Scientist: The site on the regulatory protein TetR from Bifidobacterium lemurum mixes oily helical surfaces with charged side chains. A binder has to cover the first without stranding the second away from water or a partner.

The target sequence is: MIRRAYVELLETRDRASVTVVDIAERADLSRNTFYAHYHDIDELTEEIQDDFLLRLRAYLDEAMEEEQFDDPLPLLNRIGEFIETNRAVNTVLIAQSDSSAFLDKLKNEFVARTMVNVDETLVADIEGTRRFLCFLAEGAVGMYRRYLMGELDVDMSELSRQLRDIYMAGIKLYQ

The starting design, a 63-residue minibinder with two helices, is: SKEKRKKLKKKAYSVRDSLLDVLSDYINDNGDGDDEDIDVAVAFVLILIELSISFLSYLYNNN

Structure prediction before any mutation:
């Protein structure tokens, strides 16, 4: 109730502009009721973030336990379901411009961690494979960003299928 | 084989944990930030986790 009210306010307002009074009024509660649960809004935020990360890890544990490792589509579908189910907690802003450092770190970690798990005897061109993964990371991030900004006329399942087809065709070139 | 699947699962968890650590660092660095940015960050992490797992699965299942 308090958490839902806070999340709903954040759909239209900056976090810094949201007060305990605002949250309490939205939840139809007193300020004293808010303070019975949280010392401040930062504590509320930390609880929401910790709970979300815990749920995400549990969801991925379930999805990966069921993974057959022969078709990525079931995992893609479960990831899509998780994203859509939790979309109402947050709204996507067009001005997502200052996440570039995070995305660079994420793309670099994707390439590095995937390559550490590649047996060099399974690929003909190890550096070509690395560059292919770089290309894939740039393309995937770029296309899903456009999807999340509403710039594409396909749903996430179709976008994921197209990406799968591209990497399946491309990986054969480096074996 | 059962052993190949076990090895792939271990590799998949390694990739997942590494990318989730990047996400956790981002959230901790922006703990008072926009929740919208976090949902988008989650989407990218999940997509790249899937891509890595799919790539490794294809490589090992077709060799």
């Amino acid at each position: 109730m308090i958490r839902r009210a806070y999340v709903e306010l954040l759909e239209t307002r900056d976090r810094a502009s949201v007060t305990v009074v605002d949250i309490a009024e939205r939840a139809d509660l007193s300020r004293n009721t808010f303070y019975a649960h949280y010392h401040d809004i930062d504590e509320l935020t930390e609880e929401i973030q910790d709970d979300f990360l815990l749920r995400l890890r549990a969801y991925l544990d379930e999805a990966m336990e069921e993974e057959q490792f022969d078709d990525p589509l079931p995992l893609l579908n479960r990831i899509g379901e998780f994203i859509e189910t939790n979309r109402a907690v947050n709204t996507v802003l067009i001005a997502q411009s200052d996440s570039s450092a995070f995305l660079d770190k994420l793309k670099n970690e994707f390439v590095a961690r995937t390559m550490v798990n590649v047996d060099e005897t399974l690929v003909a061109d190890i550096e070509g494979t690395r560059r292919f993964l770089c290309f894939l990371a740039e393309g995937a991030v770029g296309m899903y960003r456009r999807y999340l900004m509403g710039e594409l006329d396909v749903d996430m399942s179709e976008l994921s299928r197209q990406l799968r087809d591209i990497y399946m065709a491309g990986i054969k070139l480096y074996q | 084989s059962k052993e190949k699947r076990k090895k792939l699962k271990k590799k998949a968890y390694s990739v997942r944990d590494s990318l989730l650590d990047v996400l956790s660092d981002y959230i901790n660095d922006n703990g008072d930030g926009d929740d919208e940015d976090i949902d988008v960050a989650v989407a990218f992490v999940l997509i790249l986790i899937e891509l890595s797992i799919s790539f490794l699965s294809y490589l090992y299942n077709n060799n």

Colleague: The structures and binding changes here are all computed predictions, with no laboratory measurement behind them.

Scientist: What do the binder substitutions Y13D and L51M do?

Colleague: Computed binding goes down, so the start remains the parent sequence, the one each mutant is built on. In helix 1, Y13 lies against target M64, whereas aspartate loses that contact and sits near the like charge of target D61. In helix 2, M51 keeps target F110 and Y167 and trades L163 for L136 and A140. Repulsion is a plausible cause, though the pair doesn't isolate it.

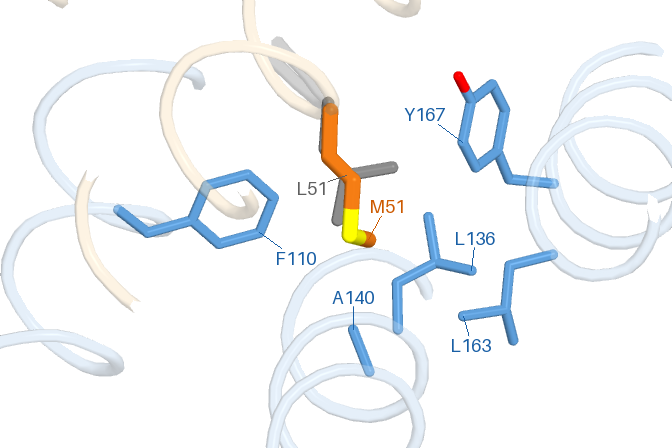
L51M is shown with the old side chain in gray, the new in orange, and target F110, L136, A140, L163 and Y167 in blue. Dashes in these pictures mark polar contacts in a single prediction; the text counts only contacts that most of the models share.

Scientist: How about L20Y with D25E?

Colleague: That mutant is predicted to bind far worse and is dropped. In helix 1, L20 touches target R57 and L60. Tyrosine leaves L60, reaches target L56 and hydrogen bonds to the backbone of L53, which loses its contact with binder L23. E25 preserves the salt bridge to target K105, so I suspect the bulky ring.

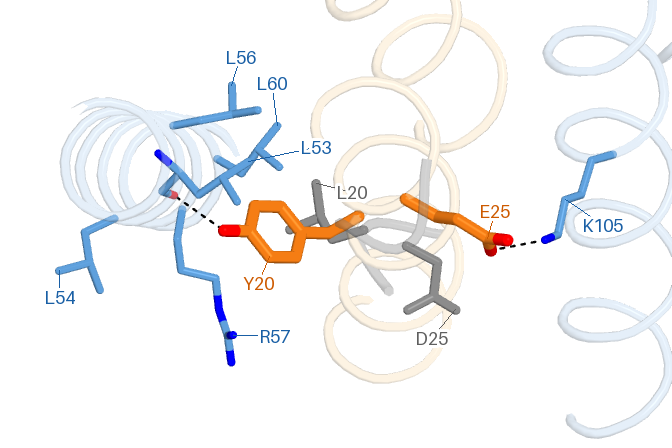
L20Y and D25E appear with target L53, L56, R57, L60 and K105.

Scientist: And Y13F with F44Y?

Colleague: They are predicted to be harmless but no help, and the parent sequence stays. F13 keeps target M64 and adds D61 and E65. In helix 2, Y44 retains target L103, V141 and R145 but loses Y144. Both positions remain aromatic, which may explain the tolerance.

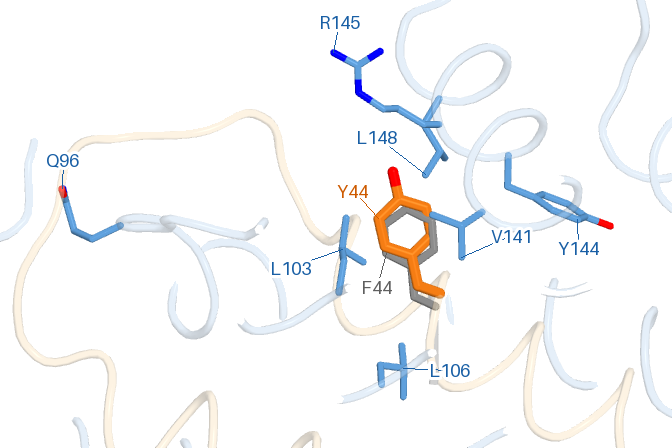
F44Y is shown among target L103, V141, Y144 and R145.

Scientist: What happens with N28H and D37E?

Colleague: Computed binding goes up, and both enter the parent sequence. N28 in helix 1 has no lasting partner, while histidine hydrogen bonds to target D50. Position 37 in helix 2 makes no consistent contact with either acid in place. The new bond is an appealing explanation, but neither substitution is tested alone.

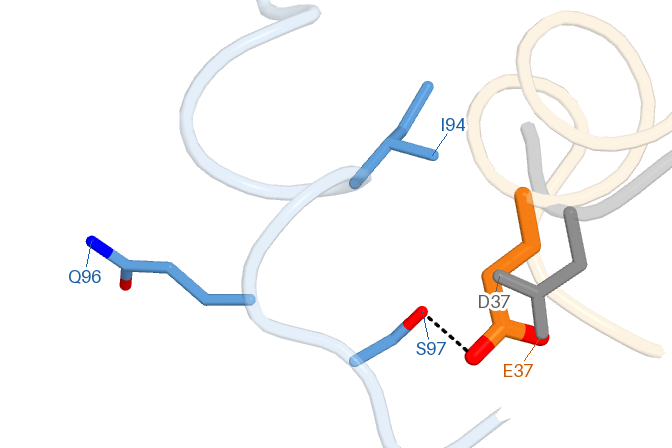
D37E appears with target I94, Q96 and S97.

Scientist: What about S24A and L48Q?

Colleague: The predicted effect is strongly negative, so neither is kept. In helix 1, A24 settles against target L53, which serine only grazes. In helix 2, L48 touches target L106 and F110, and glutamine exchanges L106 for A137. A polar amide probably pays for shedding water among such nonpolar neighbours.

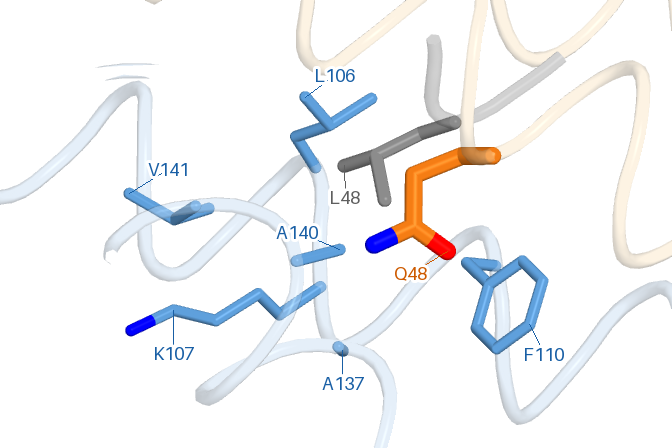
L48Q is shown with target L106, F110 and A137.

Scientist: L20P together with F55Y?

Colleague: These are expected to hurt badly and are discarded. In the parent sequence, L20 meets target L56, R57 and L60, and F55 in helix 2 meets target T114, F132, L133 and I171. The mutant cannot be placed reliably, leaving no new contacts to read. Proline may disrupt helix 1, and the tyrosine hydroxyl may suit its mostly oily surroundings poorly.

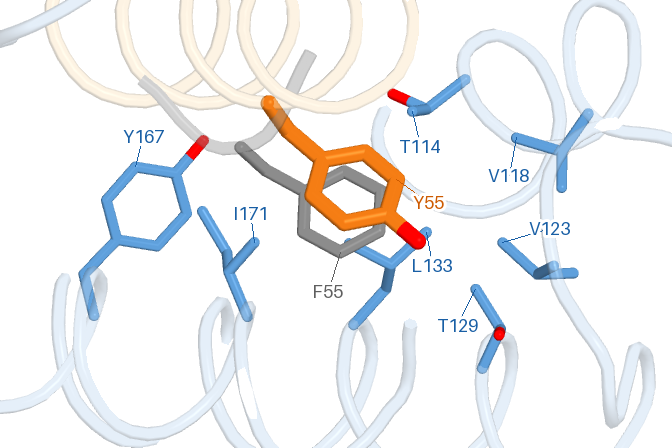
F55Y appears with target T114, T129, L133 and I171.

Scientist: How do L23I and E37W fare?

Colleague: Computed binding falls sharply, and the parent sequence stands. In helix 1, L23 rests on target L53, but isoleucine only brushes L53 and F102. W37 gains a hydrogen bond to target S97, while binder D25 loses its salt bridge to K105. Either the altered branching or the large ring might unsettle helix 1.

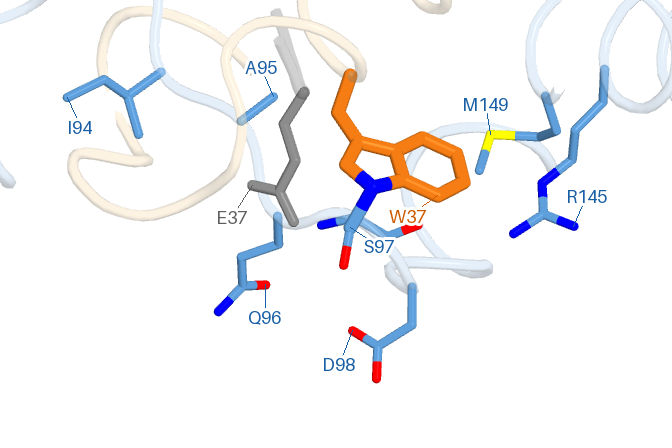
E37W is shown with target I94, Q96, S97 and R145.

Scientist: And Y13E with V45I?

Colleague: This mutant is predicted to bind much worse and is set aside. Y13 touches target D61 and M64. Glutamate keeps M64 but brings negative charge close to D61, as aspartate does, again suggesting repulsion. In helix 2, position 45 contacts target L106 either way, although its extra bulk could also matter.

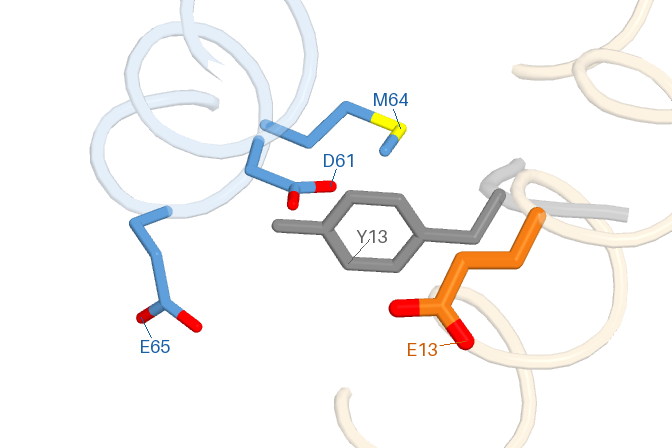
Y13E appears beside target D61, M64 and E65.

Scientist: What comes of K9Y and L19R?

Colleague: They are predicted to be very harmful, so neither carries forward. Both lie in helix 1, K9 against target F69 and L19 against target L106, E109 and F110. No trustworthy arrangement emerges for the mutant. Arginine might struggle to fit its charge into that largely hydrophobic patch even with E109 nearby, but Y9 could share the blame.

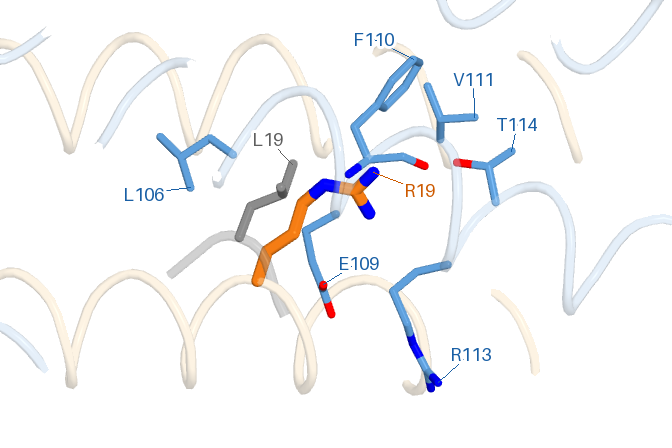
L19R is shown with target L106, E109, F110 and R113.

Scientist: What about D39E and L48F?

Colleague: The predicted effect is positive, and this mutant becomes the parent sequence. F48 keeps leucine's contacts with target L106 and F110 and extends to A137, A140 and V141. Also in helix 2, D39 touches target A88, whereas glutamate just skims N86 and V89. I infer that the ring fills a hydrophobic pocket more completely, which fits the loss with glutamine, though E39 may contribute.

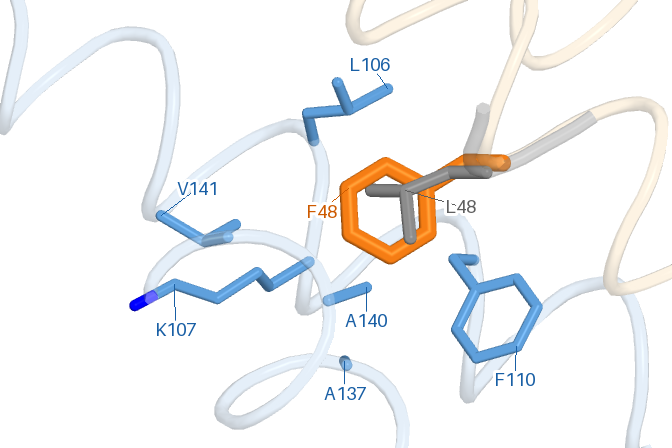
L48F appears among target L106, F110, A137, A140 and V141.

Scientist: How does I27F with S54F turn out?

Colleague: It is predicted to bind worse and isn't retained. In helix 1, F27 meets the same target residues as isoleucine: Q49, F52 and L53. In helix 2, S54 touches target P72 and Y167, and phenylalanine adds D70, D71, M168 and I171. However, binder R5 and A12 lose target Q68 and F69. The ring may crowd that loop, so touching more residues needn't mean fitting better.

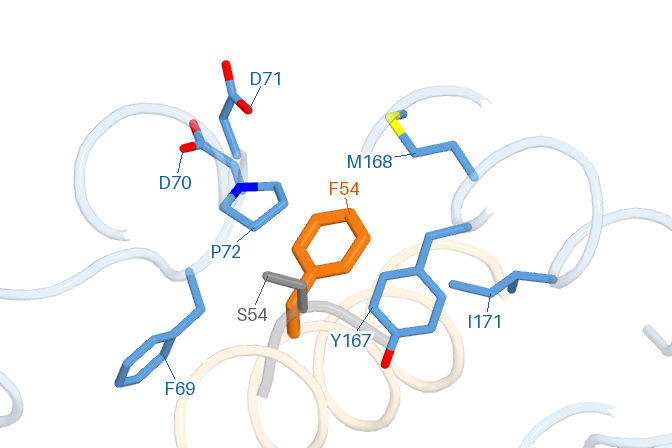
S54F is shown with target D70, D71, P72, Y167, M168 and I171.

Scientist: And L19A with L56I?

Colleague: Computed binding goes down a long way, leaving the parent sequence unchanged. L19 reaches target E109 and F110, while alanine holds on to nothing. In helix 2, I56 keeps leucine's partners, target T114 and N117. Lost packing at 19 seems the likelier cause.

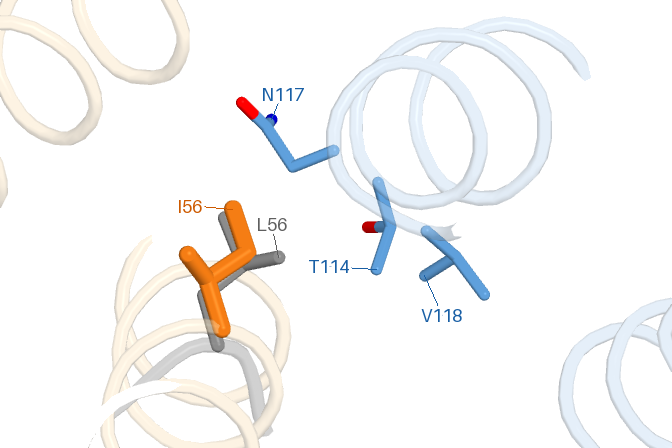
Binder L56I appears with target T114, N117 and V118.

Scientist: What do R16E and D25F do?

Colleague: They are expected to hurt greatly, and both are dropped. In helix 1, R16 lies along target L60 and M64 and forms a salt bridge with D61. Glutamate keeps L60 but faces D61 with a like charge. F25 gives up the salt bridge to target K105 and hardly reaches it. Either broken charge pair could account for the loss.

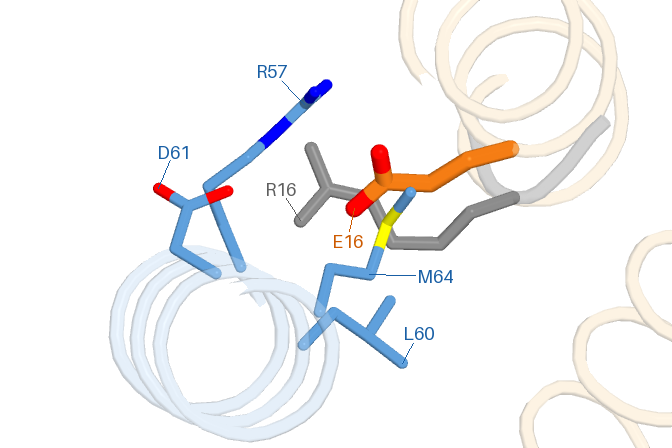
R16E is shown with target R57, L60, D61 and M64.

Scientist: What about F55E with L59F?

Colleague: That mutant is predicted to bind far worse and is discarded. In helix 2, F55 touches target T114, T129, L133 and I171, and binder L59 touches target V118, L122, V123 and I171. The mutant has no dependable placement, but burying an acid there is probably costly, and the larger F59 may add strain.

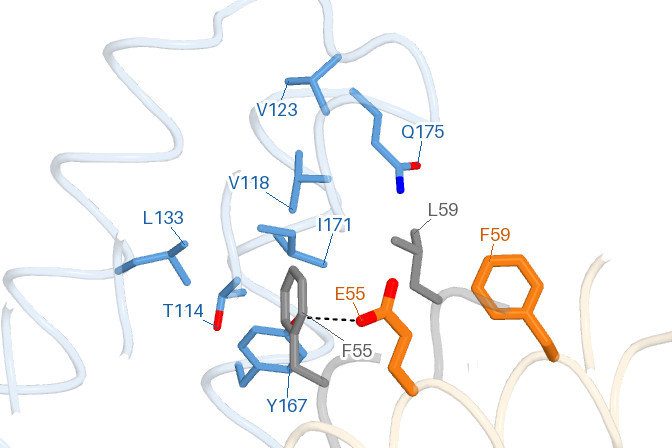
F55E and L59F are shown with target T114, V118, V123, L133 and I171.

Scientist: K9R along with N62H?

Colleague: The predicted effect is about neutral, so the parent sequence stays. K9 forms a salt bridge with target E65 and touches F69. Arginine keeps F69 and instead hydrogen bonds to the backbone of target M64 and E67, perhaps an even trade. At the end of helix 2, position 62 only grazes target Q175 in either form.

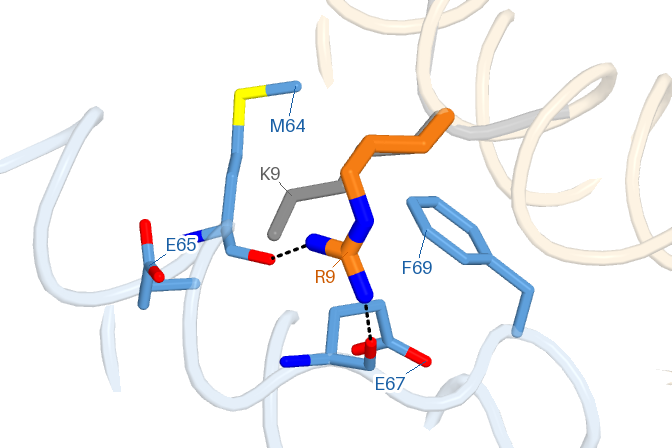
K9R appears with target M64, E65, E67 and F69.

Scientist: How about A43I and L51M?

Colleague: Computed binding is essentially unchanged, and neither is adopted. In helix 2, A43 sits against target I83, while isoleucine makes only glancing contact with I83 and L148. M51 keeps target F110 and adds L136 and A140. Methionine seems tolerable here, which points toward Y13D in the earlier pair, although the parent sequence differs.

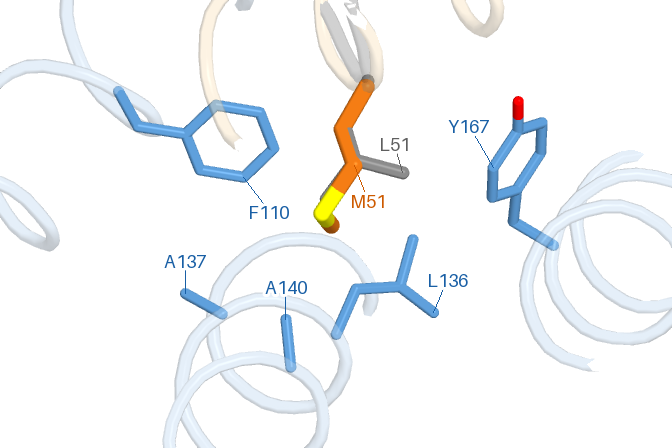
L51M is shown with target F110, L136, A137, A140 and Y167.

Scientist: Which design comes out best overall?

Colleague: The one carrying N28H, D37E, D39E and L48F. It is predicted to bind better than the start, and its interface is modelled with confidence.

Its sequence is: SKEKRKKLKKKAYSVRDSLLDVLSDYIHDNGDGDDEEIEVAVAFVLIFIELSISFLSYLYNNN

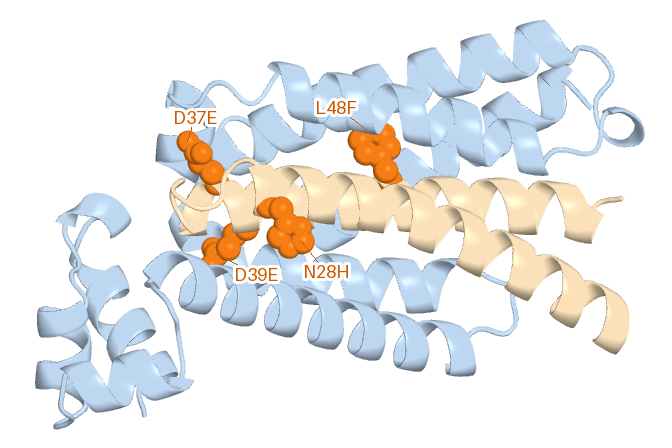
The whole final complex shows the target in pale blue and the binder in pale orange, with side chains that differ from the start as orange spheres.

Scientist: So what does this target want from a binder?

Colleague: The predictions favor a hydrophobic core bordered by matched charges, though paired substitutions make each position's role an inference. In helix 1, they favor leucines at 19, 20 and 23, against target F110, L60 and L53 respectively. In helix 2, they favor an aromatic ring at 44, leucine or methionine at 51, and phenylalanine at 48, spanning target L106, F110 and V141. Binder F55 and L59 cover the patch around target I171.

Along the edges, they favor R16 opposite target D61, D25 opposite target K105, a basic residue at 9, an aromatic one at 13, and a hydrogen bond from H28 to target D50. Glutamates at 37 and 39 accompany the predicted gains without a clear role.

They weigh against acids at 13 and 16, polar or charged groups at 19, 48 and 55, shrinking 19, proline at 20, and large rings at 20 or 54.